The target is an IS200/IS605 family transposase from Chitinophagaceae.

Target sequence: MGHTLNKSWIHVVWSTKKRQPFILPEIERYLYSELARLFEDQGCQLLALNGMPDHIHALIGPRLDRAVSDTMHRVKGASAHWMNRQSVPGGPFAWQTGYAVISVSHDIVRRVVGYIEHQKEHHQKIVFAQEWAQYEALGATWP

Starting binder: QSIEDIDKLFPERDELILELMDLLEEHDGGEFVFEYSLEDIDGIKEQLEEIIEEIKEIIEELKEQ

Predicted structure:
């Protein structure tokens, strides 16, 4: 491997089929551990992994000699199979076929890691802010 | 540039991405990969605002079809 200065970090986002909330709290950490193992098996660095009941965020350093699409196909396929082997309510489990790939330059990586690591907090804050704005429009007071 | 403003744009972008992927699966039924780059720390707010507007336009076009 020659010396390459073009390090691309990849933020991937993908969701469950129809955004069904299959990734419940009791299975979540086991799924995240399985996803981490799968990315490692593909030779990827994994800088961040988090999500919500209906979607996953990962920040990966892919292998330069392998297509990201091959990595995602294998990781999504194996993790869906793994999920279906668990007794998850509402199955069968499936991912959507699509995913987003966002290349992230080195100087932005730390900000994206922070964003991914705080997914639950970001989603909670968005819902609360929307509900609060609705209450303020109706003349509600806040202490 | 305001850090608080940028922090609000990340989840807005990603909710739009998720909506777009849901619509594309319903329209095409095939695998979809949405791809772009976030490369400029000095202009990160403007980059996020631009991609957010682009995604909104694509979503609107798909809903009109």
């Amino acid at each position: 491997m020659g010396h390459t200065l073009n390090k691309s970090w990849i933020h991937v986002v993908w969701s469950t089929k129809k955004r069904q909330p299959f990734i419940l709290p009791e299975i979540e950490r086991y799924l995240y551990s399985e996803l981490a193992r799968l990315f490692e098996d593909q030779g990827c660095q994994l800088l961040a992994l988090n999500g919500m009941p209906d979607h996953i965020h990962a920040l990966i350093g892919p292998r330069l000699d392998r297509a990201v699409s091959d990595t995602m196909h294998r990781v999504k396929g194996a993790s869906a199979h793994w999920m279906n082997r668990q007794s998850v309510p509402g199955g069968p489990f499936a991912w959507q076929t699509g995913y987003a790939v966002i290349s992230v330059s080195h100087d932005i990586v730390r900000r994206v890691v922070g964003y991914i690591e705080h997914q639950k907090e970001h989603h909670q804050k968005i819902v609360f802010a929307q509900e609060w704005a609705q209450y303020e429009a109706l003349g509600a007071t806040w202490p | 540039q305001s850090i608080e403003d940028i922090d609000k744009l990340f989840p807005e972008r990603d909710e739009l991405i998720l909506e777009l992927m849901d619509l594309l699966e319903e329209h095409d039924g095939g695998e979809f990969v949405f791809e772009y780059s976030l490369e400029d720390i000095d202009g990160i707010k403007e980059q996020l605002e631009e991609i957010i507007e682009e995604i909104k336009e694509i979503i609107e076009e798909l809903k009109e079809q």

All structures and binding effects here are computed predictions, and none has been measured.

Does changing the binder's Val33 to Ile and Glu39 to Gln reduce its affinity? No, predicted affinity holds steady, so the starting design remains the incumbent, the best design so far. On the binder's strand, Ile33 still rests against the target's Tyr99 but loses Val101. Loop residue 39 hydrogen-bonds to the target's Ser105 through its backbone, which Gln does as readily as Glu.

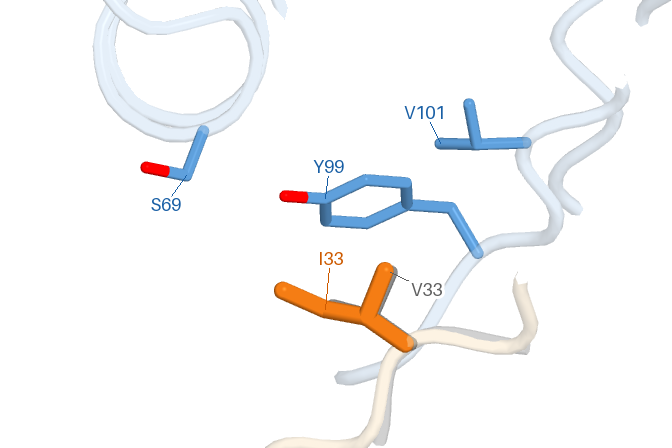
Val33 to Ile near the target's Ser69, Tyr99 and Val101, with the old side chain gray, the new one orange and target residues blue. The close-ups each come from a single predicted structure, whose polar contacts are dashed; the text follows the consensus of the predictions, so the two can differ.

Weaker or stronger: the binder with Ile6 to Ala and Leu18 to Thr? Weaker, by prediction, so the incumbent stays. Both sit in the first helix, where Ile6 only grazed the target's Arg111. Leu18 lay against the target's Arg19 and His55, while Thr18 hydrogen-bonds to Arg19 and loses His55. Reduced nonpolar packing is a plausible cause, though the mutations are not separated.

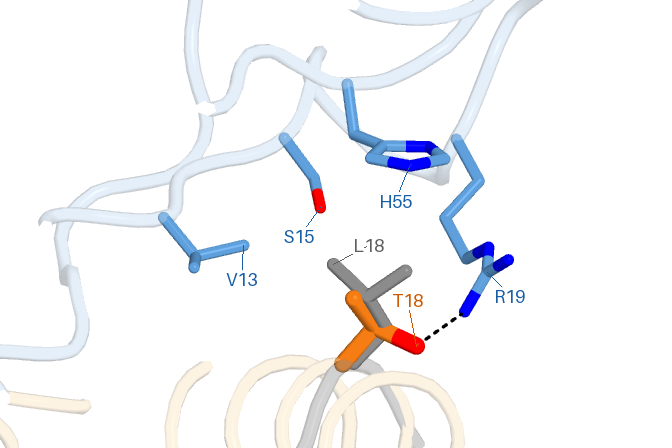
Leu18 to Thr, with the target's Val13, Ser15, Arg19 and His55.

Suppose the binder's Pro11 changes to His: what happens to binding? Predicted binding increases, and this mutant becomes the incumbent. Pro11, in the first helix, touched the target's Tyr115 and Ile126. His11 keeps Ile126, reaches the target's His123 and makes a backbone hydrogen bond to Tyr115. The longer reach may help, as may removing proline, which lacks a backbone NH and can strain a helix.

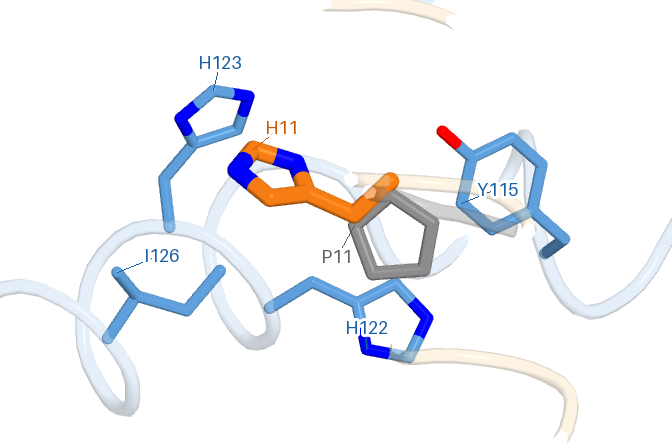
Pro11 to His, with the target's Tyr115, His122, His123 and Ile126.

Is the mutant with His11 to Gln, Val33 to Asp and Leu38 to Asn a stronger binder? No, it is predicted to be weaker and is set aside. Gln11 hydrogen-bonds to the target's Tyr115 and His123, but Asp33 and Asn38 lose steady contact. The binder's strand gives up backbone bonds to the target's Tyr99, Ser103 and Ser105, along with Leu38's packing on Ile102. Asp and Asn are polar and poor strand formers, so they probably loosen the pairing between the proteins.

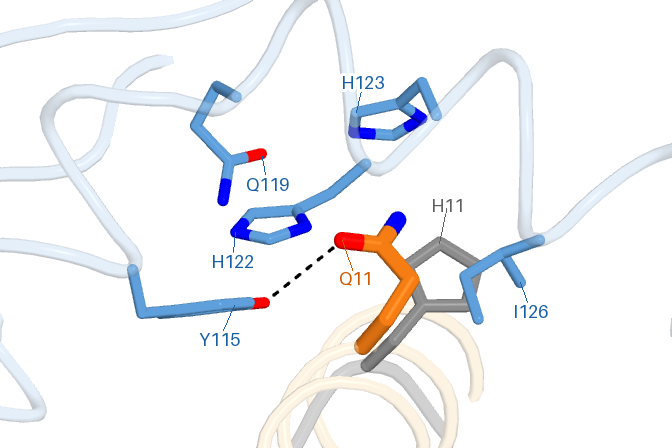
His11 to Gln, with the target's Tyr115, Gln119, His122, His123 and Ile126.

How do Leu18 to Val and Phe32 to Glu affect the binder's recognition of the target? Recognition suffers in the prediction, and the incumbent stands. Val18 still meets the target's Arg19 and His55 and adds Ser15, while Glu32, in the loop before the strand, keeps the backbone pairing with Tyr99. These contacts do not explain the decline. Valine's poorer fit to helices or the loss of an aromatic ring might contribute.

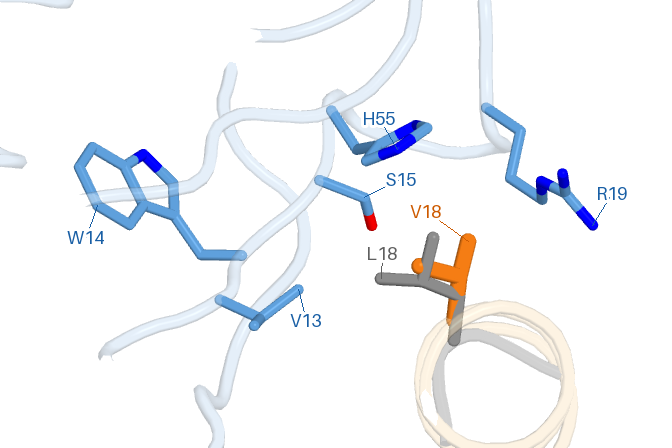
Leu18 to Val, with the target's Val13, Trp14, Ser15, Arg19 and His55.

Would you keep or drop the mutant with Ile3 to Val, Glu15 to Arg and Glu25 to Lys? Drop it; predicted binding suffers. In the first helix, Glu15 and Glu25 formed salt bridges with the target's Arg19 and Lys17. Both bridges vanish, as do Glu25's hydrogen bonds to the target's Thr97, and Val3 retains little of Ile3's contact with Arg111. Bringing positive charges toward a positive target loop is a likely part of the cost.

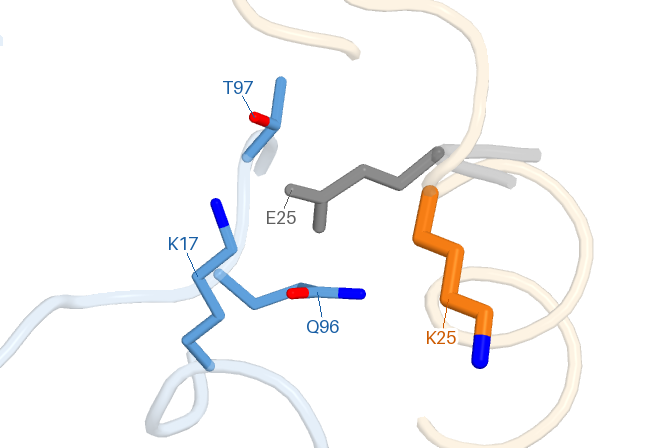
Glu25 to Lys, with the target's Lys17, Gln96 and Thr97.

Does Glu4 to Gln reduce the binder's affinity? No, computed affinity stays about level, and the incumbent is retained. Near the start of the first helix, Glu4 only brushed the target's Lys125, and Gln4 has no lasting contact, so this charge seems to matter little. The backbone bond from the binder's His11 to the target's Tyr115 also disappears without evident cost.

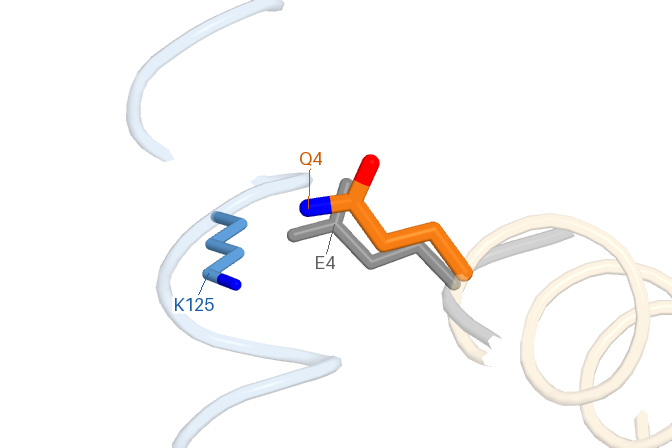
Glu4 to Gln, with the target's Lys125.

Weaker or stronger: the binder with Asp14 to His? Much weaker, according to the prediction, so Asp14 stays. From the first helix, it sat against the target's His57 and Tyr115 and hydrogen-bonded to the tyrosine. His14 bonds to the target's His55 and His57 instead, and Tyr115 also loses its bonds to the backbone of binder residues 10 and 11. A compact carboxylate appears to anchor the helix in a way that the bulkier ring cannot, despite its new bonds.

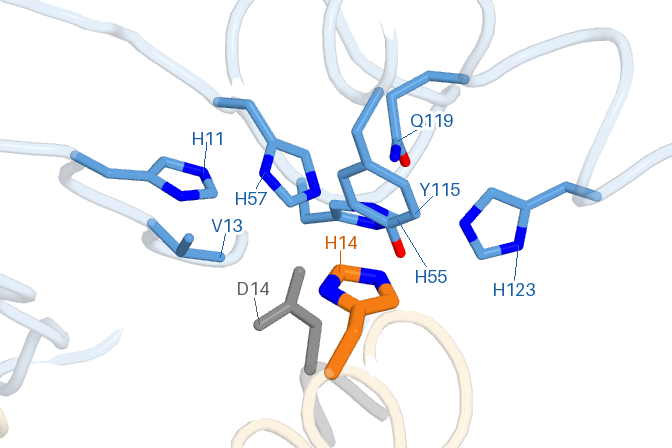
Asp14 to His, with the target's His11, Val13, His55, His57, Tyr115, Gln119 and His123.

What happens to binding with Leu18 to Tyr and Phe34 to Trp? Predicted binding falls sharply, and the incumbent holds. Tyr18 keeps the target's Arg19 and His55, adds Val13 and hydrogen-bonds to His55 and His57. On the strand, Trp34 preserves the backbone pairing with the target's Tyr99 and Val101 and the contact with Ala100. The contacts give no clear reason for so large a loss, although a buried hydroxyl or crowding by tryptophan could be costly.

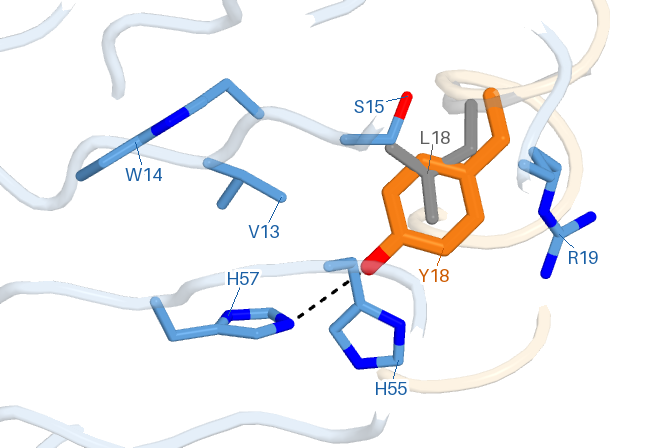
Leu18 to Tyr, with the target's Val13, Trp14, Ser15, Arg19, His55 and His57.

Is the mutant with Met21 to Leu and Glu39 to Lys a stronger binder? Yes, it is predicted to be stronger and becomes the incumbent. In the first helix, Leu21 keeps methionine's contacts with the target's Gly98 and Tyr99 and adds Gln96, while the binder's Leu18 gains the target's Trp14 and Ser15. Lys39 loses the backbone bond to the target's Ser105 and only skims the surface. The helix may be seated more snugly, but the charge reversal could also contribute.

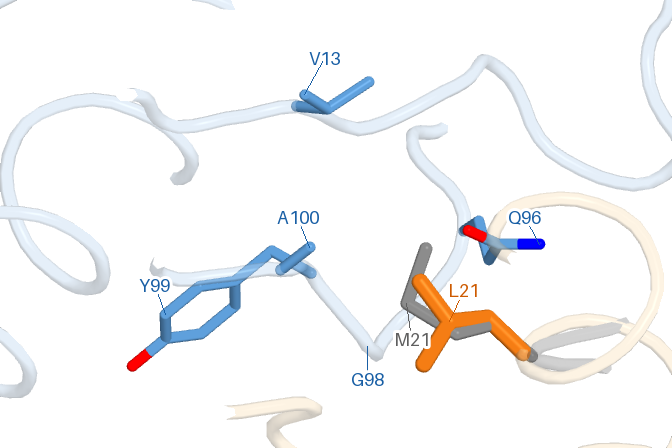
Met21 to Leu, with the target's Val13, Gln96, Gly98, Tyr99 and Ala100.

What do Arg13 to Trp and Asp14 to Val do to the binder's recognition of the target? Modelled recognition worsens, so neither is carried forward. Arg13 made only glancing contacts, whereas Trp13 lies against the target's Val13, Ala100 and Ile102. Val14 touches the target's Val13 and His57 but cannot supply aspartate's hydrogen bond to Tyr115, which also loses its bond to the binder's Phe10 backbone. As with His14, losing this polar anchor seems to outweigh the new contacts.

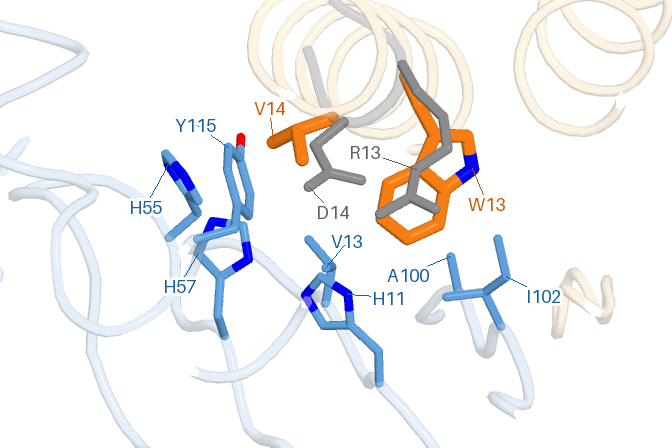
Asp14 to Val and Arg13 to Trp, with the target's His11, Val13, His55, His57, Ala100, Ile102 and Tyr115.

Would you keep or drop the mutant with Glu25 to Phe, Phe32 to Tyr and Phe34 to Ile? Keep it; predicted binding improves, making it the incumbent. Phe25 gives up the salt bridge to the target's Lys17 and rests on Gln96 and Thr97, so that bridge is evidently dispensable. Tyr32 and Ile34 preserve the backbone pairing, and the binder's Leu38 and Lys39 regain the target's Ile102 and Ser105, respectively. Phenylalanine's broad face and isoleucine's preference for strands may both help, but no mutation can be credited alone.

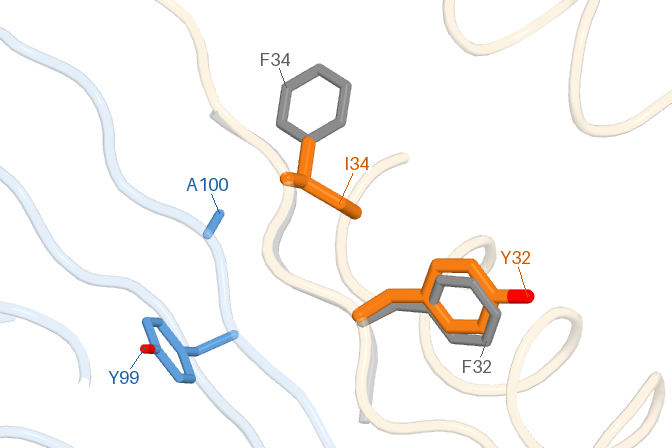
Phe34 to Ile and Phe32 to Tyr, with the target's Tyr99 and Ala100.

Do Phe10 to Met, Ser37 to Ala and Ile41 to Ala reduce the binder's affinity? No, predicted affinity barely moves, and the incumbent remains. In the first helix, Met10 keeps the target's Arg111 and Tyr115 but loses Val112. Strand residue 37 hardly meets the target either way, and loop residue Ala41 sheds packing on the target's Asp107 and Ile108. The backbone bonds from residues 10 and 41 survive, which may explain the tolerance.

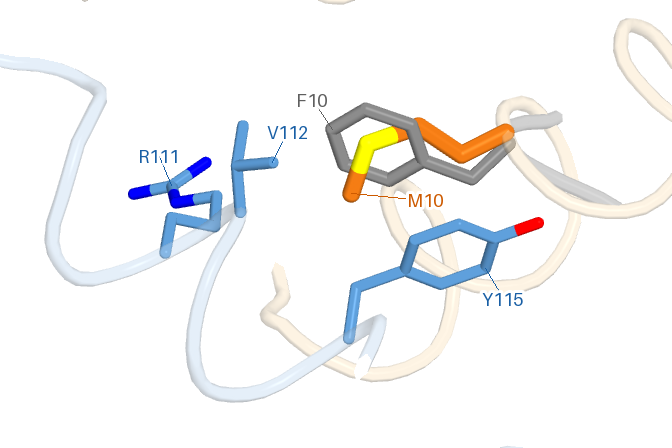
Phe10 to Met, with the target's Arg111, Val112 and Tyr115.

Weaker or stronger: the binder with Leu21 to Gln and Lys39 to Glu? Weaker in the prediction, so the incumbent stays. Gln21 hydrogen-bonds to the backbone of the target's Tyr99 but loses Gly98, and the binder's Leu18 slips off the target's Trp14 and Ser15. Glu39 keeps the backbone bond to the target's Ser105. Position 21 probably prefers a nonpolar side chain, though restoring the negative charge at 39 may share the blame.

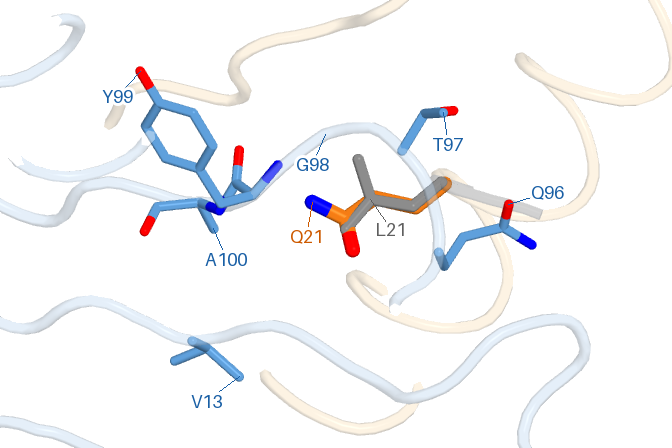
Leu21 to Gln, with the target's Val13, Gln96, Thr97, Gly98, Tyr99 and Ala100.

If the binder's Leu18 becomes Phe, what happens to binding? Predicted binding stays put, and Leu18 is retained. Phe18 keeps the target's Trp14, Ser15, Arg19 and His55 and adds Val13, while the binder's Asp22 and Phe25 lose the target's Gln96. A ring evidently fits here, which suggests that the sharp loss with Tyr18 came from its hydroxyl or the accompanying Trp34.

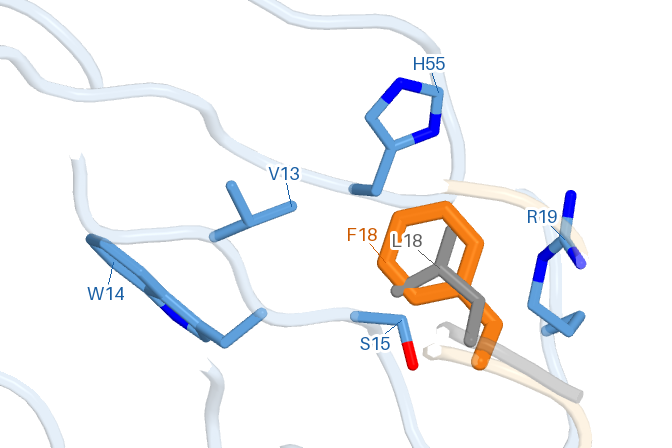
Leu18 to Phe, with the target's Val13, Trp14, Ser15, Arg19 and His55.

Is the mutant with Asp7 to Phe and Tyr36 to Ala a stronger binder? No, it is expected to bind about as well, leaving the incumbent in place. In the first helix, Asp7 had no stable contact, whereas Phe7 reaches the target's Gly114, Tyr115 and His118. Ala36 still touches the target's Ile102 and pairs with Val101 and Ser103. That strand position seems to work mainly through its backbone, although a gain and a loss could be cancelling.

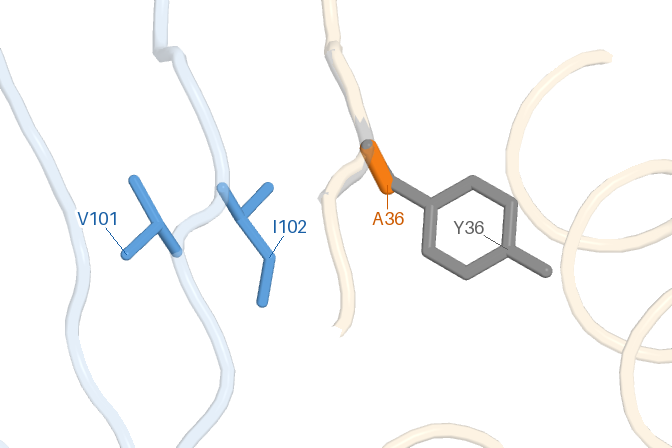
Tyr36 to Ala, with the target's Val101 and Ile102.

How do Asp7 to Phe and Leu18 to Phe together affect the binder's recognition of the target? Predicted recognition is essentially the same, and the incumbent stands. Phe7 settles on the target's Gly114 and Tyr115, and Phe18 again adds Val13. However, the binder's Phe10 loses the target's Arg111, and Asp14 loses His57. The rings seem to trade one set of contacts for another.

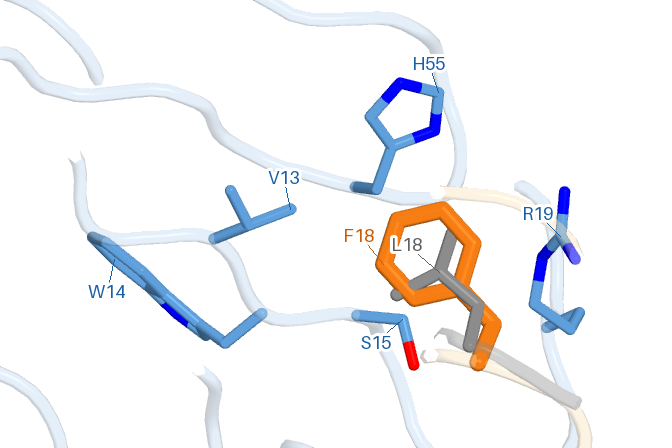
Leu18 to Phe, with the target's Val13, Trp14, Ser15, Arg19 and His55.

The best design overall carries Pro11 to His, Met21 to Leu, Glu25 to Phe, Phe32 to Tyr, Phe34 to Ile and Glu39 to Lys. It is predicted to bind far better than the starting design, with a confidently modelled interface.

Final binder: QSIEDIDKLFHERDELILELLDLLFEHDGGEYVIEYSLKDIDGIKEQLEEIIEEIKEIIEELKEQ

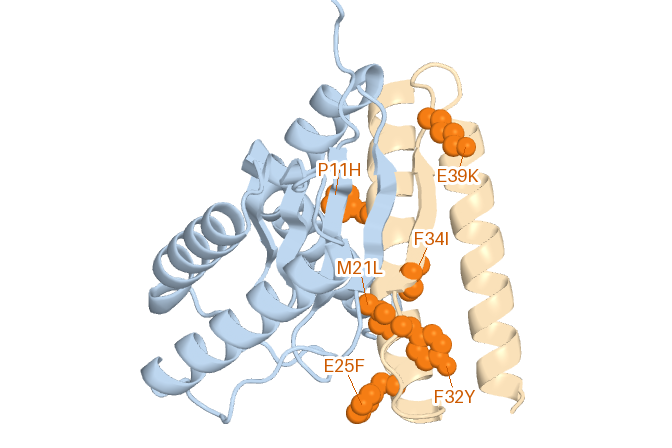
The whole final complex, with the target pale blue, the binder pale orange and the side chains that differ from the start as orange spheres.

The predictions favor a binder that pairs its backbone with the target from Tyr99 to Ser105, using residues 32, 34, 36, 38 and 39. Nonpolar side chains at 33, 34 and 38 suit the target's Tyr99, Val101, Ala100 and Ile102, while position 36 tolerates alanine.

Along the binder's first helix, they most clearly favor Asp14, bonded to the target's Tyr115 beside His57. Phe or Met at 10 can cover that same tyrosine, and His is preferred to Pro at 11. Leu or Phe suits position 18, against the target's Arg19 and His55, and Leu suits 21, over Gly98 and Tyr99. Glu15 complements the target's Arg19. Phe25 and Lys39 belong to improved combinations, though neither was tested alone.

Above all, the predictions argue against replacing the binder's Asp14. With less certainty, because the mutations came in groups, they disfavor Asp and Asn in the strand, positive charges at 15 and 25, Thr or Val at 18, Gln at 21, and Tyr18 combined with Trp34. Added contacts bring no predicted benefit in the mutants where existing anchors give way.